Redesigning a nanobody against a fungal nicotinamidase

The surface this nanobody covers on a Mucoromycotina nicotinamidase spans strands, loops and helices, mixing aromatic and aliphatic side chains with charged ones. All structures and binding effects described here come from computation, not experiment.

Target: MTGKIALIIVDVQNDFLEKGSLAVPDSNVILEPVNQLMIKIKQLGGLVIATQDWHPNNHVSFASNNHKPVFSTHRVEYEGQWMDQIMWPDHCVQNSRGAELSDALDKDRIDYFVKKGLNPQVDSYSAFADNNYSEITELAKILYQHNIDTVYVVGLATDYCVKFTCLDAIKFGFDTVLLTDCTSPVDSIQLEATLNHLKSKGVKMLLSSDVK

Starting nanobody: QVQLVESGGGSVQAGGSLRLSCVASGDTFSITVNGWFRQAPGKEREGVAALLTGSGLKYYADSVKGRFTVSLDNAKNTVYLQMNSLKPEDTALYYCAALVFYYDSSDRPRIEEYWGQGTQVTVSA

Folding the sequences together gives this model.
């Protein structure tokens, strides 16, 4: 690697881990590889960024706020755009235990913490932007200010926030690598299709052991 | 495209049981959520049970918790609703629903809903 690198650790939060309100299957297995990867990235002089879903308690994605069944849909309007919104259980509520990064992560090695999903009127899967691109997070600004060429993406879930973060990393102009041993999907049956879609958009697939 | 066909409705006395089936066809690998809804005459449609396909997380309306169970047989592309200890207030037209996440040409997340035609459940006192 001849350019500057960053590691983006997507949403490794208690609500997405095995005992959380939106638990990702087998999610706890990524914790140790991610910690080892942080050590390697810092040794290479790279930047380490963690992202967090960070919803106000009145967030539009919560079934409880819309008086709708969990996993139903609700039509929402934002800035003149009508969208179907999935009704999630309450998760990653600001300042809650569920929104905290896992205690198992070595947080002392993280240079920046980027919060997403703060706007109560629109949902955010990508760490770069909300689902409507109405607001851009601090992530792109941090990466540009540090002259980052290449991003390594890890975290939860492969087929949701990780996927959309990878797609936006390409859109925002970064060489993008998904480290497949440092992520876990909600739906393992669809994992190969997810990876093939990401490859078709220019995302490279590596293992953490391949990071040099 | 996903097509959903419900079956298993009918008439039963209070305290009885029924099992509803919903067979999915078409692009079933894309289904993210399988759900059951119901609508009684003169009332709004309400959610009964739902299942997040990949993780197996299940949610139930408070009125049916402990009596109803949702399940999925992936090999048959069939979602079931086991209804036990039925009450007259469970009388309704029951709908199967599927949610599909997909990506538009700009790689933005989109959601499509698919609905079956419904199967009638009638519970007599």
């Amino acid at each position: 690697m001849t350019g500057k690198i960053a590691l983006i650790i997507v949403d490794v939060q208690n609500d997405f881990l095995e005992k959380g309100s939106l638990a990702v299957p087998d999610s706890n297995v990524i914790l140790e590889p991610v910690n080892q990867l942080m050590i390697k990235i810092k040794q290479l002089g790279g930047l380490v960024i963690a992202t967090q879903d960070w919803h106000p308690n009145n967030h539009v994605s919560f079934a409880s706020n819309n008086h709708k069944p969990v996993f139903s849909t609700h039509r929402v309007e934002y800035e003149g755009q009508w969208m179907d919104q999935i009704m999630w259980p309450d998760h990653c509520v600001q300042n809650s235990r569920g929104a905290e990064l896992s205690d198992a992560l070595d947080k002392d090695r993280i240079d920046y913490f980027v919060k997403k999903g703060l706007n109560p009127q629109v949902d955010s899967y990508s760490a770069f932007a909300d689902n409507n691109y109405s607001e851009i997070t601090e992530l792109a600004k941090i990466l540009y200010q540090h002259n980052i060429d290449t991003v390594y993406v890890v975290g939860l879930a492969t087929d949701y926030c990780v996927k959309f973060t990878c797609l936006d990393a390409i859109k925002f102009g970064f060489d993008t690598v998904l480290l497949t041993d440092c992520t876990s999907p909600v739906d393992s049956i669809q994992l190969e299709a997810t990876l093939n879609h990401l490859k078709s958009k220019g995302v490279k697939m590596l293992l953490s052991s391949d990071v040099k | 495209q996903v097509q959903l066909v419900e079956s298993g409705g009918g008439s039963v006395q209070a305290g009885g049981s029924l099992r509803l089936s919903c067979v999915a066809s078409g692009d079933t690998f894309s289904i993210t959520v399988n759900g059951w809804f119901r609508q009684a005459p003169g009332k709004e449609r309400e959610g009964v049970a739902a299942l997040l396909t990949g993780s197996g997380l299940k949610y139930y309306a408070d009125s049916v918790k402990g009596r109803f169970t949702v399940s999925l047989d992936n090999a048959k592309n069939t979602v079931y609703l086991q209804m036990n200890s039925l009450k007259p207030e469970d009388t309704a037209l029951y709908y199967c629903a599927a949610l599909v996440f997909y990506y538009d040409s700009s790689d933005r997340p989109r959601i499509e809903e698919y609905w079956g035609q419904g199967t009638q459940v009638t519970v007599s006192a």

Numbering runs sequentially along each chain, without an antibody scheme. Initially, the binder's CDR2 gathers around target F71, while CDR3 stretches from target T73 past F164 to K201. Every replacement is made in the binder, and each variant is compared with the parent sequence, the best design so far.

1. What happens with S to V at position 55 and I to L at 111? Prediction: The calculation strongly disfavors the pair. Binder V55 rests on target P25 as serine does, while L111 keeps target T73, D84 and I86 but loses Q85. That small difference hardly explains so large a penalty.

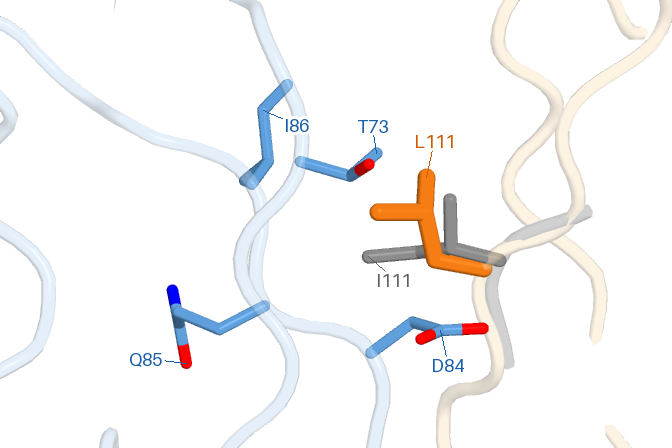
I to L at 111 beside target T73, D84, Q85 and I86, with the old side chain gray, the new one orange and target residues blue. Only one of the repeated predictions is pictured each time, with dashes for its possible hydrogen bonds; the description keeps to bonds found in a majority of the models.

2. How do L to F at position 57 and I to Y at 111 fare? Prediction: They are computed to be very unfavorable. Binder F57 keeps target F71 but trades L22 for A23. Binder Y111 hydrogen-bonds to target Y125 while losing T73 and Q85. Either ring may be too bulky for its site.

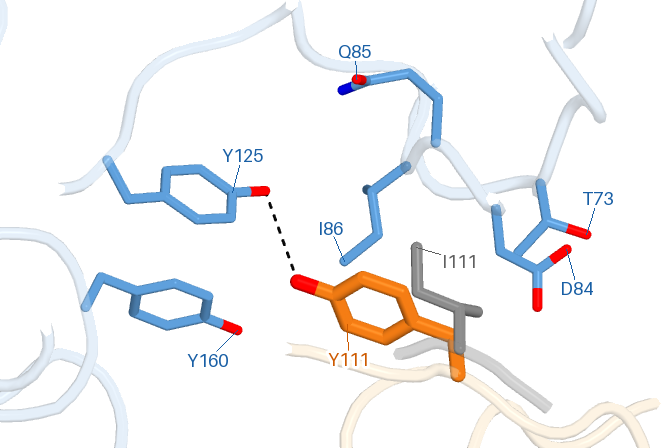
I to Y at 111, with target T73, D84, I86 and Y125.

3. What about L to F at position 57 with Y to F at 103? Prediction: This variant is far inferior by the score. Binder F57 leaves target L22 and F71 for S21 and A23. Lacking a hydroxyl, binder F103 loses the hydrogen bond to target K163. Binder D107 also loses its salt bridge to target K201, and binder P109 its contact with target F164.

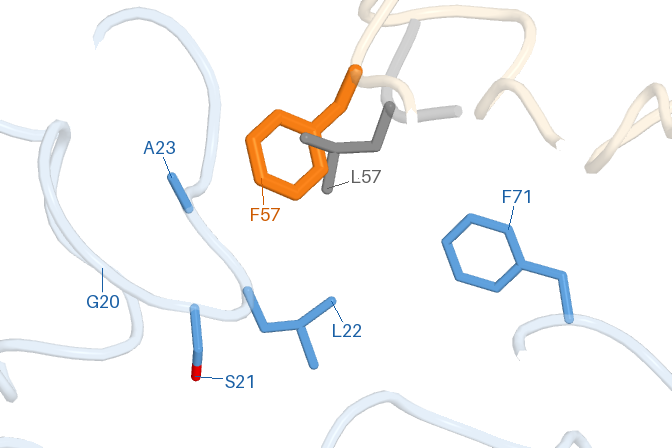
L to F at 57, with target S21, L22, A23 and F71.

4. What follows from F to A at position 101 and P to D at 109? Prediction: The pair is heavily disfavored. In the parent sequence, F101 lies against target I86 and Y160, and P109 against target Y125, N131 and F164. The variant cannot be placed reliably on the target, so lost hydrophobic packing is only a plausible explanation.

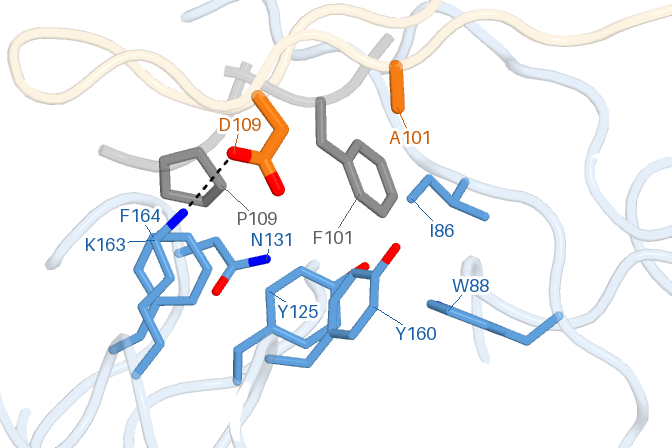
F to A at 101 and P to D at 109, with target Y125, Y160 and F164.

5. What does T to V at position 32 do? Prediction: It is computed to be favorable and joins the parent sequence. A methyl replaces a hydroxyl at the fringe of target Y160, and the valine also grazes target I86, perhaps suiting these nonpolar neighbors. Binder F29, N74 and Y103 gain packing on target Q190, I189 and L167, respectively, though binder D107 loses its hydrogen bond to target H197.

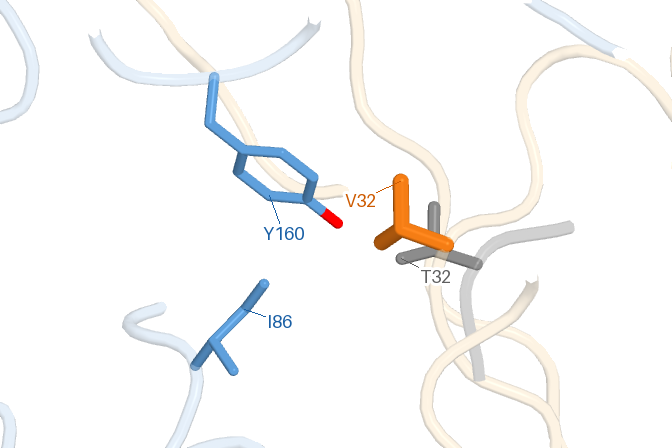
T to V at 32, with target I86 and Y160.

6. How about S to L at position 106 and I to V at 111? Prediction: The score is essentially unchanged, so the parent sequence stays. Binder L106 loses the backbone hydrogen bond to target K171, while V111 covers target D84 and I86 as isoleucine does. New hydrogen bonds from binder R110 to target N131 and N132 may offset the losses.

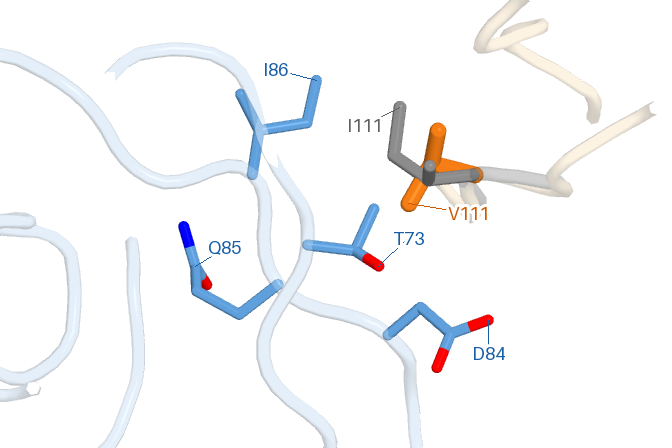
I to V at 111, with target D84 and I86.

7. What comes of Y to A at position 103 with I to V at 111? Prediction: The calculation favors the pair, and both carry forward. Binder A103 keeps target F164 but gives up K163, L167 and H197, while V111 preserves its position's contacts. Binder F101 now reaches target F164, and binder D107 target L167. Removing the ring may let neighbors settle closer, although neither replacement is tested alone.

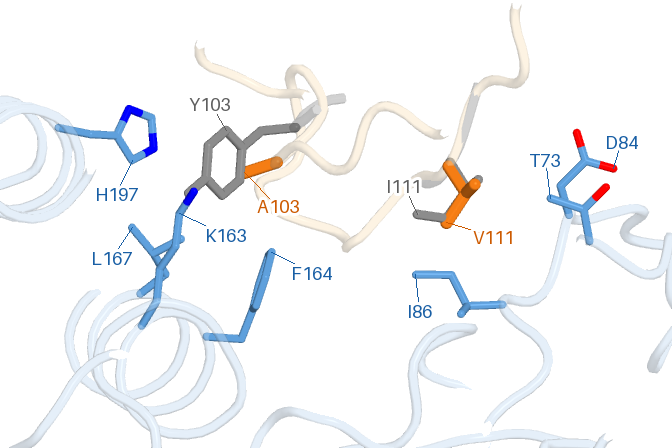
Y to A at 103 and I to V at 111, with target D84, I86, K163 and F164.

8. What is the effect of D to N at position 107? Prediction: It is computed to be neutral and is not kept. The uncharged amide stays against target L167 but loses the salt bridge to K201, while binder F101 gains target I86. The charge pair appears dispensable here.

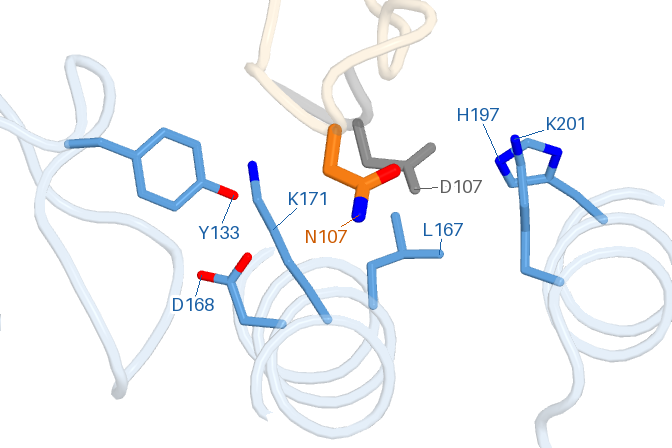
D to N at 107, with target L167 and K201.

9. Where do T to I at position 53 and G to N at 54 lead? Prediction: The variant roughly ties with the parent sequence, which remains. Binder position 53 still only brushes target V186 and D187. Binder N54 hydrogen-bonds to target D187 and packs against I189, but the cost of shedding water may cancel the gain.

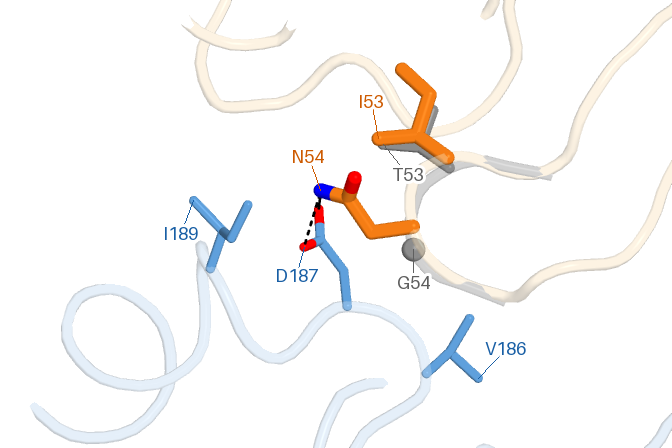
T to I at 53 and G to N at 54, with target V186, D187 and I189.

10. What about A to L at position 50 and T to R at 53? Prediction: This variant is superior by the score and becomes the parent sequence. Binder L50 keeps target F71 and extends to S72, plausibly filling space that alanine leaves open. Binder R53 only skims target V186, D187 and Q190. The pair wins despite binder E113 nearing the similarly charged target D84.

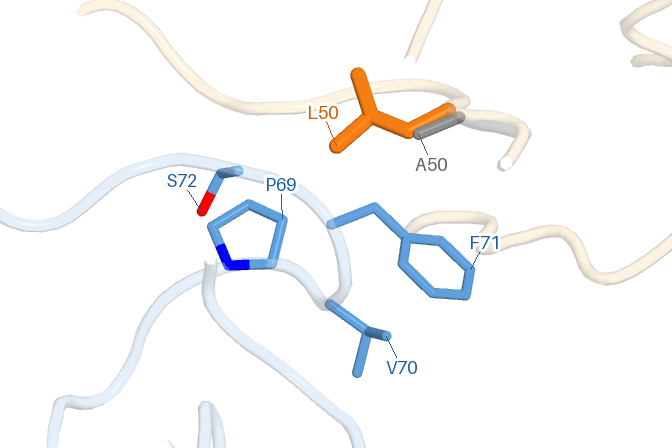
A to L at 50, with target F71 and S72.

11. How do S to M at position 106 and V to I at 111 compare? Prediction: The calculation is indifferent, and neither is adopted. Binder M106 retains the backbone hydrogen bond to target K171, and isoleucine's extra carbon finds no partner beyond target D84 and I86.

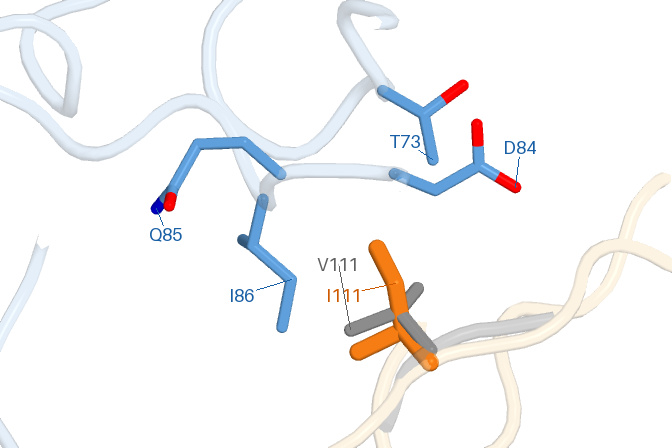
V to I at 111, with target D84 and I86.

12. What does S to T at position 106 bring? Prediction: Computed stability holds steady, and serine stays. The hydrogen bond to target K171 persists, as it uses the binder's backbone rather than its side chain.

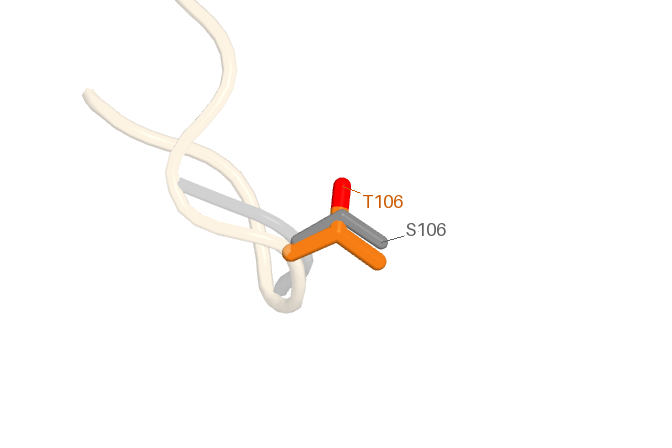
S to T at 106, with no target residue near enough to draw.

13. What happens with T to L at position 28 and R to M at 108? Prediction: The pair is level by the score and is left behind. Binder L28 gains a backbone hydrogen bond to target Q190, and binder M108 touches target N132 as well as Y133. The contacts do not explain why these additions bring no benefit.

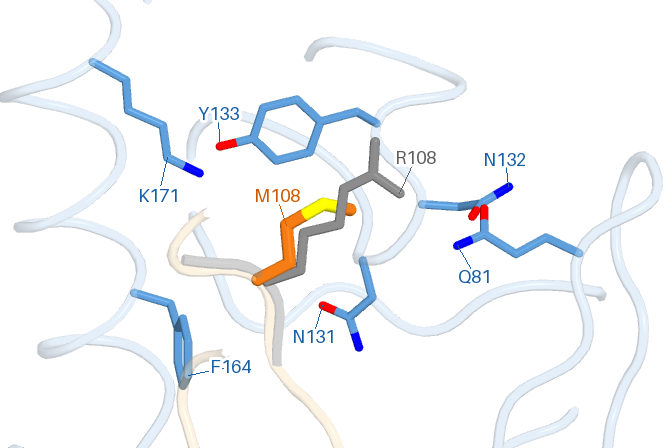
R to M at 108, with target N132 and Y133.

14. How does R to A at position 53 fare? Prediction: It is neither favored nor disfavored, so arginine remains. Alanine sits loosely beside target V186 and D187, and binder E113 no longer crowds target D84. Arginine thus seems unnecessary, pointing indirectly to binder L50 in variant 10.

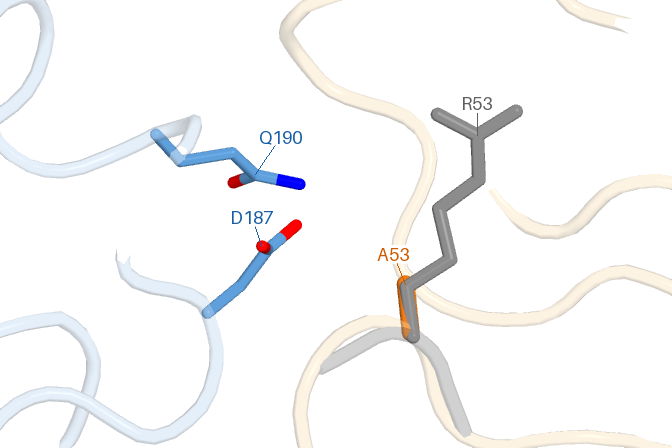
R to A at 53, with target D187 and Q190.

15. What follows from L to F at position 52 and P to D at 109? Prediction: They are predicted to destabilize the complex greatly. The binder adopts a different pose: F52 meets target Y144 instead of F71, W88 and V186, while binder D109 leaves target Y125, N131 and F164 to hydrogen-bond with H197. As in variant 4, a charge may suit proline's aromatic surroundings poorly, though neither variant isolates it.

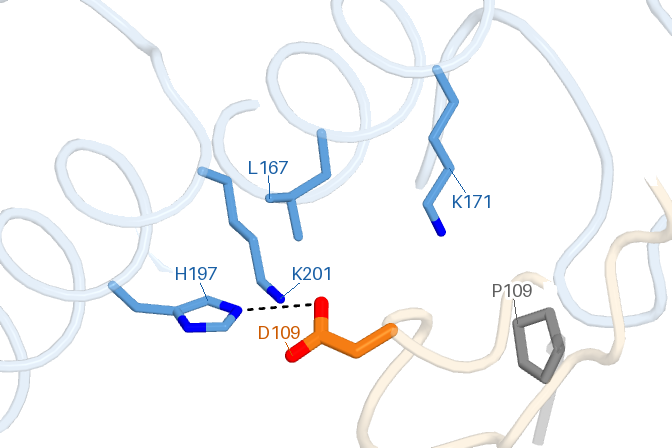
P to D at 109, with the old binder overlaid on the new pose beside target L167, K171, H197 and K201.

16. What about F to L at position 101 and A to L at 103? Prediction: The computed effect is negligible, and the parent sequence stands. Binder L101 holds target Y125, Y160 and F164, suggesting that a ring is optional, and binder L103 still meets target F164. Binder F29 loses its hydrogen bond to target Q190, and binder D107 its packing on target L167.

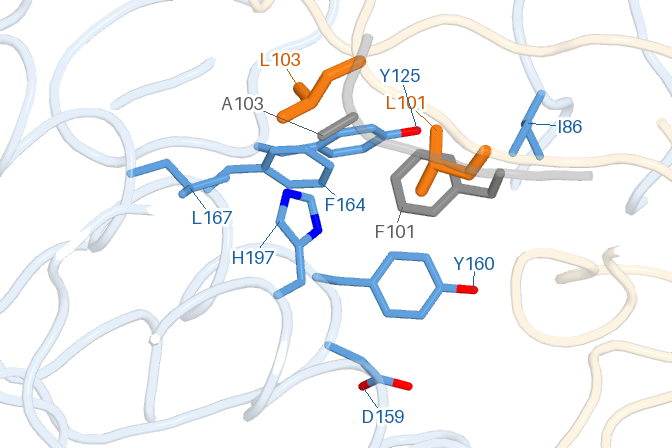
F to L at 101 and A to L at 103, with target Y125, Y160 and F164.

17. What comes of Y to M at position 59 and D to F at 107? Prediction: The calculation sharply disfavors this variant. Binder M59 shifts from target P69 and V70 to F71, while binder L50 loses target S72 and binder L52 loses target W88 and V186. Binder F107 trades the salt bridge for added contact with target K171. Since variant 8 tolerates losing that bridge, disturbed CDR2 packing or phenylalanine's bulk seems the likelier cause.

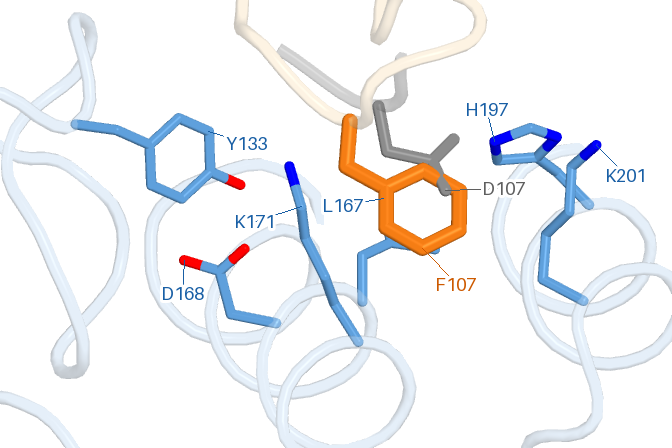
D to F at 107, with target L167, K171 and K201.

The best design is variant 10, which carries V32, L50, R53, A103 and V111. It is far superior to the start by the score, and its interface is modelled with confidence.

Final nanobody: QVQLVESGGGSVQAGGSLRLSCVASGDTFSIVVNGWFRQAPGKEREGVALLLRGSGLKYYADSVKGRFTVSLDNAKNTVYLQMNSLKPEDTALYYCAALVFYADSSDRPRVEEYWGQGTQVTVSA

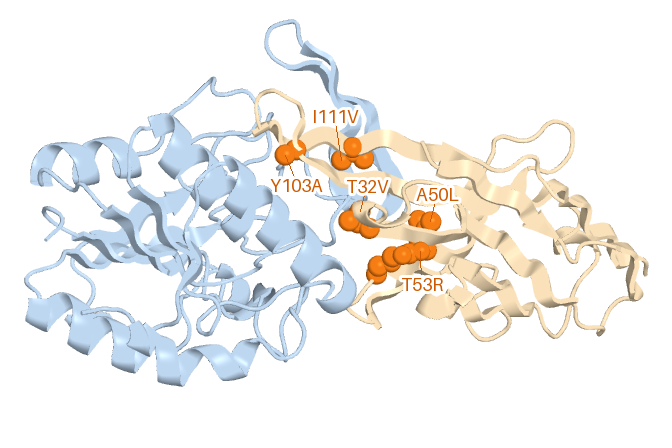
The final complex, with the target pale blue, the binder pale orange and side chains that differ from the start as orange spheres.

The predictions favor a binder that fits two largely hydrophobic patches. Around target F71, binder V33, L50, L52 and L57 supply aliphatic packing, with binder Y59 on target P69 and V70. At target Y125, Y160 and F164, they favor binder P109 and a nonpolar residue at 101, with valine at 32 nearby. Alanine suffices at binder 103, and valine or isoleucine at 111 suits target D84 and I86.

Binder positions 53 and 106 tolerate varied side chains, 107 accepts aspartate or asparagine, and extra hydrogen bonds do not reliably improve predicted binding. The main things to avoid are aspartate at 109, aromatic rings at 52, 57, 107 or 111, leucine at 111, alanine at 101 and methionine at 59. Each warning comes from paired replacements, so individual blame remains uncertain.